The binder covers a mixed surface on its target, an anti-sigma factor antagonist from Amycolatopsis. Loops present two acidic side chains beside a phenylalanine, and neighboring helices add leucines, an isoleucine and arginines. The binder lays two helices across this surface.

Target sequence: MSPTLPVPSRSAPLTARRTEYRPGLLVLTFAGEIDALTLPILKRELAASPPGTTVVDLSHVAFLGLAGARTLAAAAELAGQEGGRLVVVASSRTLARLFRITGLAEVVPMFASLSDALRELLASGAAAC

Starting binder: SERTLEFIKDYLEAVKERLERAKREYEEEKEEISEEEREERFEERVKRIFSQMYQDLYEVLFN

This is the structural model for those sequences.
Amino acid sequence: MSPTLPVPSRSAPLTARRTEYRPGLLVLTFAGEIDALTLPILKRELAASPPGTTVVDLSHVAFLGLAGARTLAAAAELAGQEGGRLVVVASSRTLARLFRITGLAEVVPMFASLSDALRELLASGAAAC
Amino acid sequence: SERTLEFIKDYLEAVKERLERAKREYEEEKEEISEEEREERFEERVKRIFSQMYQDLYEVLFN
Repeated sequence: MSPTLPVPSRSAPLTARRTEYRPGLLVLTFAGEIDALTLPILKRELAASPPGTTVVDLSHVAFLGLAGARTLAAAAELAGQEGGRLVVVASSRTLARLFRITGLAEVVPMFASLSDALRELLASGAAAC
Repeated sequence: SERTLEFIKDYLEAVKERLERAKREYEEEKEEISEEEREERFEERVKRIFSQMYQDLYEVLFN
């Protein structure tokens, strides 16, 4: 029996995974809930992102509070100032709705799926065949 | 305003979903922990959810 595992996850922690899809294109995948308690984790992972393009995949994020949305917008603005960019994948209807009503969708490029985001980003940076 | 009311409605639906998930996980807990610890963690999770809701709604209503 693994009696200790659900206790940490019962507080709905936030986990992050980093995948370098190719040089200059990072996929940063979060799972869990983004609120005041987990906001430091979101900020840490965003701050650790190298220059270039970052795709923040929120497909497995069940909740995003207002401060989290503003943190993502600030990271996207900073990335743009540094010659890169940050885009967001938000596949759930709840998150997409939150992005619209907070105005985040007007500031950060949003995609419904990771494949859509990658297709757009690779097309913009790839030579035509 | 109408956009503020729509935000509040959508946000409260998200809070409801958080509470339902918390309740489901509490009811389905099968770990070897005391009932007291199980209840304490559930209460902490509920307090966290409402604290987050208060902060967000306060900002939307008064900023």

Every structure and binding effect described here is a computational prediction, not a measurement. Each design mutates the reference, the best binder so far. Residues belong to the binder unless marked as the target's.

## Design 1: Y11S+E29L

In the first helix, Y11 rests against target F63, while E29 has no stable contact. With Y11S+E29L, predicted binding improves, and this becomes the reference.

S11 loses the contact, and L29 only grazes target R10. D10 also stops packing against target R97, and E17 loses its hydrogen bond to target T94. These contacts do not explain the gain.

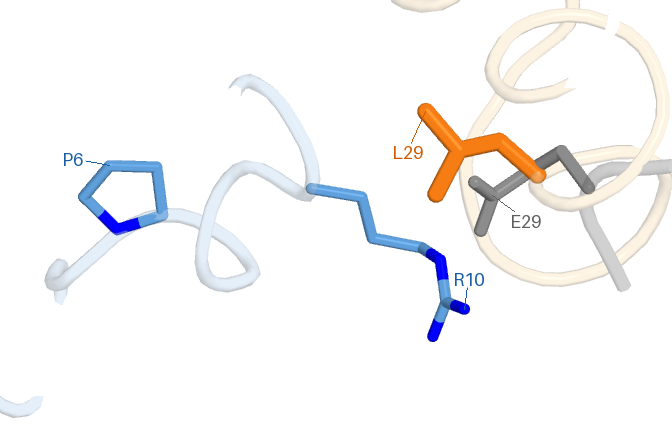
E29L near target P6 and R10, with the old side chain gray, the new one orange and target residues blue. Dashes in these pictures mark polar contacts in a single prediction; only those that persist from model to model count as bonds in the text.

## Design 2: S11V+K23E+K47A+Q52E

Of these four, only Q52 in the second helix engages the target, lying against its D35 and F63 and hydrogen-bonding to its A36 backbone. For this variant, binding is expected to decrease relative to the reference.

E52 keeps those contacts but puts a negative charge beside target D35. Repulsion is a plausible cause, although the other mutations may contribute.

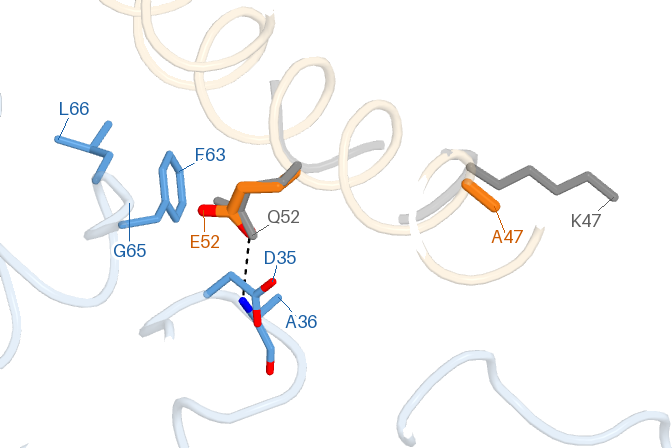
Q52E and K47A, with target D35, A36 and F63.

## Design 3: D10S+R48S+Q52E+D56R

D10 forms a salt bridge with target R97, and R48 with target D35. Q52 and D56 hydrogen-bond to the target backbone at A36 and L66, respectively. Following these mutations, the binder is predicted to bind far more weakly.

It can no longer be placed reliably on the target. Disturbing several polar anchors at once probably costs too much.

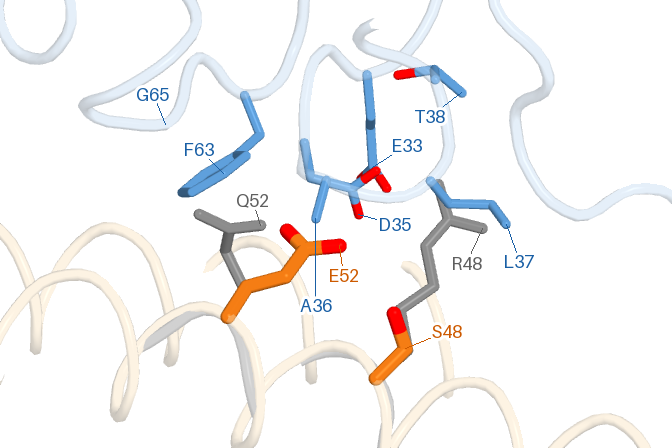
R48S and Q52E overlaid on the reference pose, near target D35, A36 and L37.

## Design 4: E17Y+R18L

E17 brushes target T94, while R18 pairs with target E33 and D35 and lies against target F63. The calculations estimate that E17Y+R18L greatly diminishes binding.

No dependable complex emerges. Leucine cannot replace either salt bridge, so R18L is the likelier culprit, though it is not tested alone.

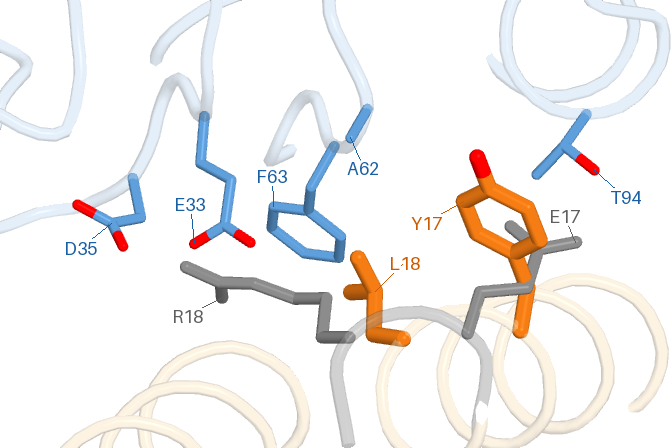
R18L and E17Y, with target E33, D35, F63 and T94.

## Design 5: V60F

V60, near the end of the second helix, just reaches target L66. With V60F, modelled binding improves, and the mutation is carried forward.

F60 also touches target L66 only lightly. A larger nonpolar side chain may cover that leucine better, but the contacts show no clear difference.

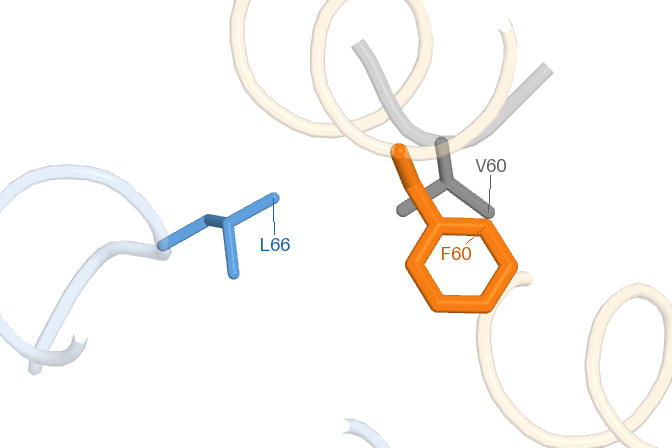
V60F beside target L66.

## Design 6: R41E

R41, in the second helix, skims target V7, P8 and R10. Once its charge is reversed, binding is expected to fall far below that of the reference.

The binder's position becomes uncertain. Such light contacts do not explain the loss, especially since glutamate might be expected to attract target R10.

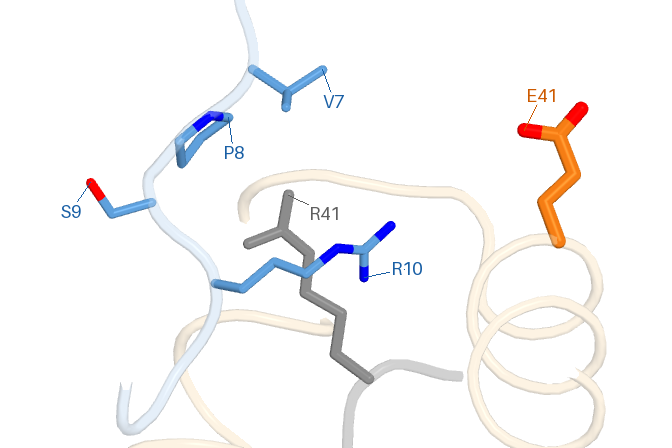
R41E overlaid on the reference pose, near target V7, P8 and R10.

## Design 7: F7Y+R18W+E25L+R48S

F7 sits against target L98 and I101, and E25 hydrogen-bonds to target S11. R18 and R48 both pair with target D35, and R18 also with target E33. Following these mutations, predicted binding is much weaker.

No reliable arrangement is found. Removing two arginines from the acidic patch is a likely cause, but the four effects cannot be separated.

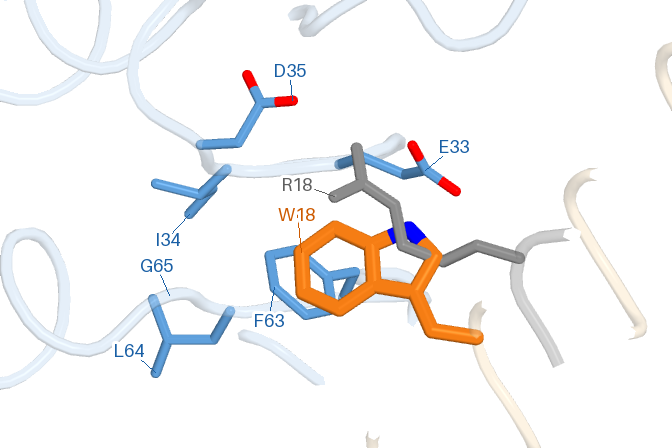
R18W overlaid on the reference pose, near target E33, D35 and F63.

## Design 8: E25Q

E25, late in the first helix, touches target S11 and hydrogen-bonds to it. The calculations estimate that E25Q leaves binding about the same, so the reference keeps E25.

Q25 makes no lasting contact, which suggests that this hydrogen bond is worth little.

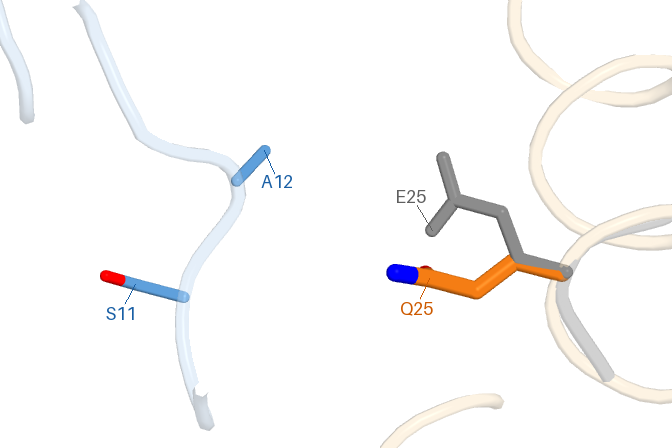
E25Q near target S11 and A12.

## Design 9: D10F+E31G+E44R+E59L

D10 pairs with target R97 and touches target I101, while E59 pairs with target R70 and touches target L66. E31 in the loop and E44 in the second helix have no stable target partners. With these mutations, predicted binding improves, and all four enter the reference.

F10 spreads over target T94, R97, L98 and I101, although F7 loses target L98. L59 lies against target L66 and A67, and its backbone hydrogen-bonds to target R70. Nonpolar packing plausibly repays the two lost salt bridges, but no mutation can be credited individually.

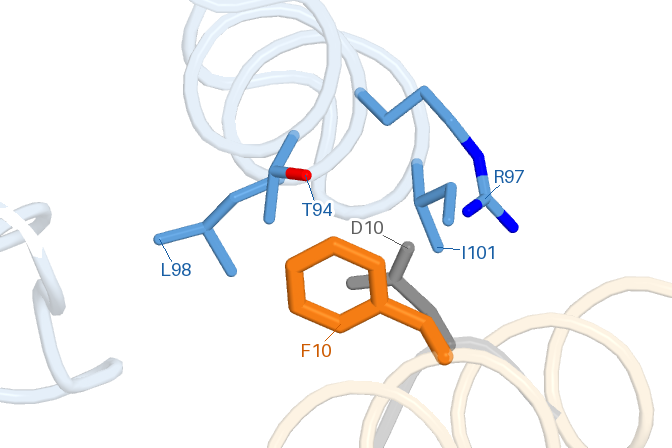
D10F among target T94, R97, L98 and I101.

## Design 10: F7Y+E13A+Q52N+Q55M

F7 contacts target I101 and T102, and Q52 contacts target D35, A36 and F63. E13 and Q55 graze target R97 and A36, respectively. This variant is expected to bind about as well as the reference, and is not kept.

Y7 loses target T102. N52 loses target F63 but retains the hydrogen bond to target A36, against which M55 now packs. R48 gains a salt bridge to target E33, and D56 a hydrogen bond to the target A67 backbone. Gains and losses may cancel.

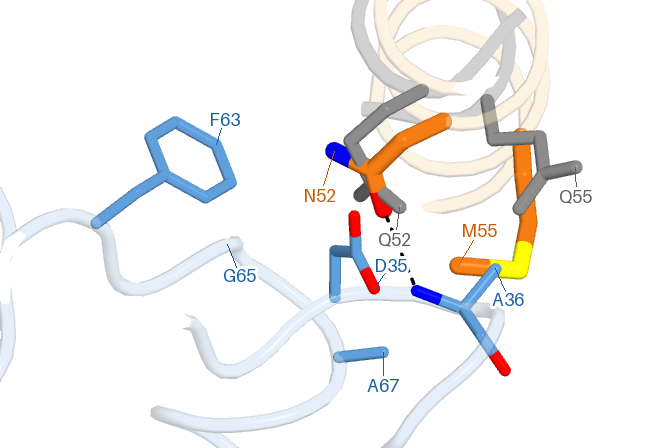
Q52N and Q55M, with target D35, A36 and F63.

## Design 11: E13D+R48Y

E13 lightly touches target R97. R48 pairs with target D35, rests on target L37 and hydrogen-bonds to the target backbone at S11 and A12. Following E13D+R48Y, the binder is predicted to bind more weakly.

D13 gains a salt bridge with target R97, and Y48 hydrogen-bonds to target D35 and the target L37 backbone. These additions probably fail to replace arginine's charge and its reach to the target's S11 and A12.

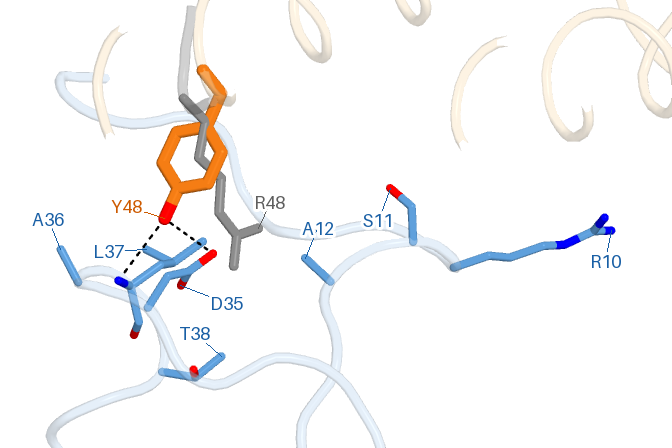
R48Y, with target S11, A12, D35 and L37.

## Design 12: E17L

E17 makes only glancing contact with target T94. The calculations estimate essentially no change in binding from E17L, and the reference stands.

L17 has no stable contact. The glutamate seems dispensable, which adds to the suspicion on R18L in design 4.

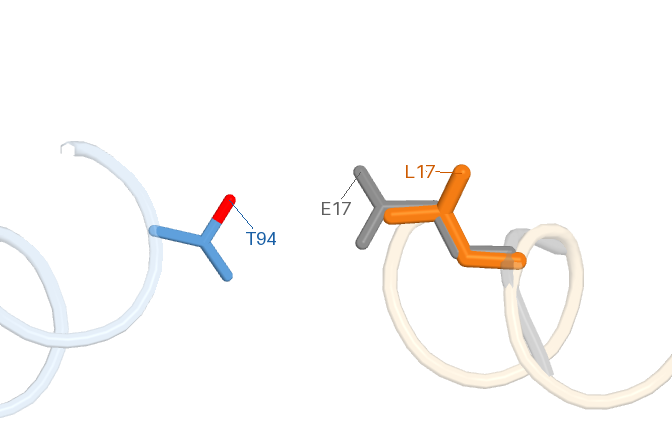
E17L near target T94.

## Design 13: R18W+R45Y+R48M+Q55M

R18, R45 and R48 all form salt bridges with the target's E33 and D35 patch, while Q55 brushes target A36. With these four mutations, computed binding weakens sharply.

The complex is too uncertain to read contacts from. The likely reason is that three positive charges facing the acidic patch are gone.

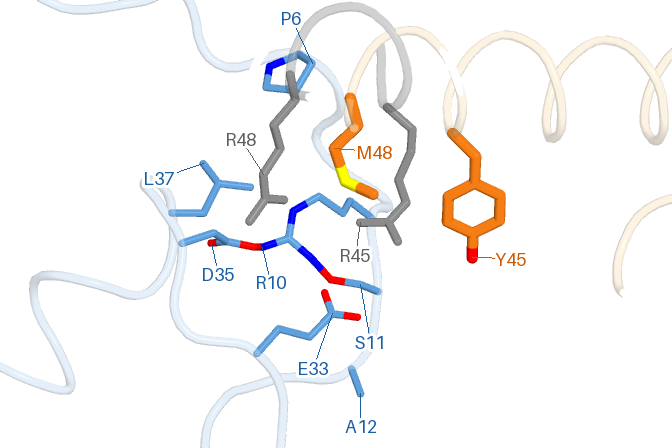
R48M and R45Y overlaid on the reference pose, near target E33, D35 and L37.

## Design 14: Q52R

Q52 fits against target D35 and F63 and hydrogen-bonds to the target A36 backbone. Once arginine takes its place, binding is expected to drop far below that of the reference.

R52 pairs with target E33 and D35 but loses the backbone bond. Meanwhile R18 loses its bridge to target D35, R21 its bridge to target E33, and A14 its packing against target F63. The new arginine seems to compete for partners already in use. Together with the glutamate and asparagine variants, this suggests that the site prefers a neutral amide.

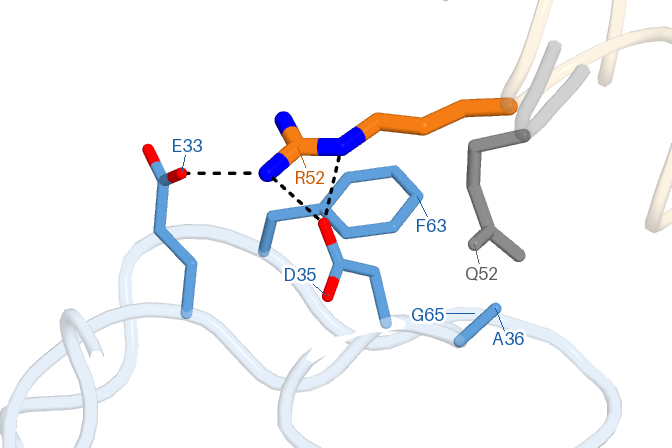
Q52R, with target E33, D35, A36 and F63.

## Design 15: R21K+E32Q

R21 pairs with target E33, while E32 in the loop has no stable contact. Following R21K+E32Q, predicted binding is about as strong as before, and neither mutation is kept.

K21 only grazes target E33 and A62. The lost bridge may matter little because R18 and R45 also serve target E33.

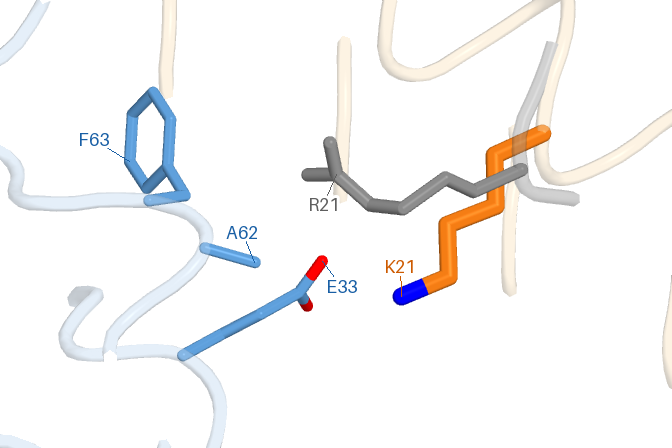
R21K near target E33, A62 and F63.

## Design 16: Q55D

Q55 just reaches target A36. The calculations estimate that Q55D makes no real difference to binding, so Q55 stays.

D55 is just as lightly engaged, which probably explains the tolerance. Nearby, L59 trades its hydrogen bond to target R70 for packing against it.

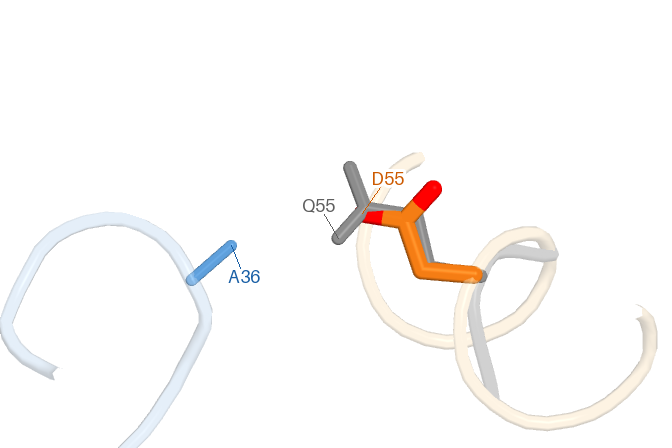
Q55D beside target A36.

## What the target wants

The best binder is design 9, which carries D10F+Y11S+E29L+E31G+E44R+E59L+V60F and is predicted to bind far better than the starting binder.

Final binder: SERTLEFIKFSLEAVKERLERAKREYEELKGEISEEEREERFERRVKRIFSQMYQDLYLFLFN

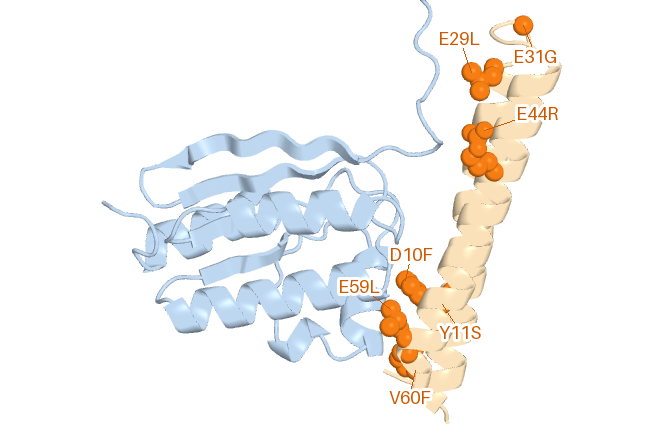
The final complex, with the target pale blue, the binder pale orange and side chains that differ from the start as orange spheres.

The predictions favor arginines at binder positions 18 and 48, facing target E33 and D35. Every design replacing either fares worse, although neither is mutated alone. They also favor a neutral amide at 52 that bonds to the target A36 backbone, and the best design retains D56 against the target L66 backbone.

On either side of this polar center, they favor nonpolar side chains: F7 and F10 around target I101, and L59 and F60 on target L66. Positions 17, 21, 25 and 55 tolerate at least some substitutions.

The predictions argue against a charge of either sign at 52, glutamate at 41, and stripping arginines from the acidic patch. A new salt bridge has to be weighed against the contacts it displaces.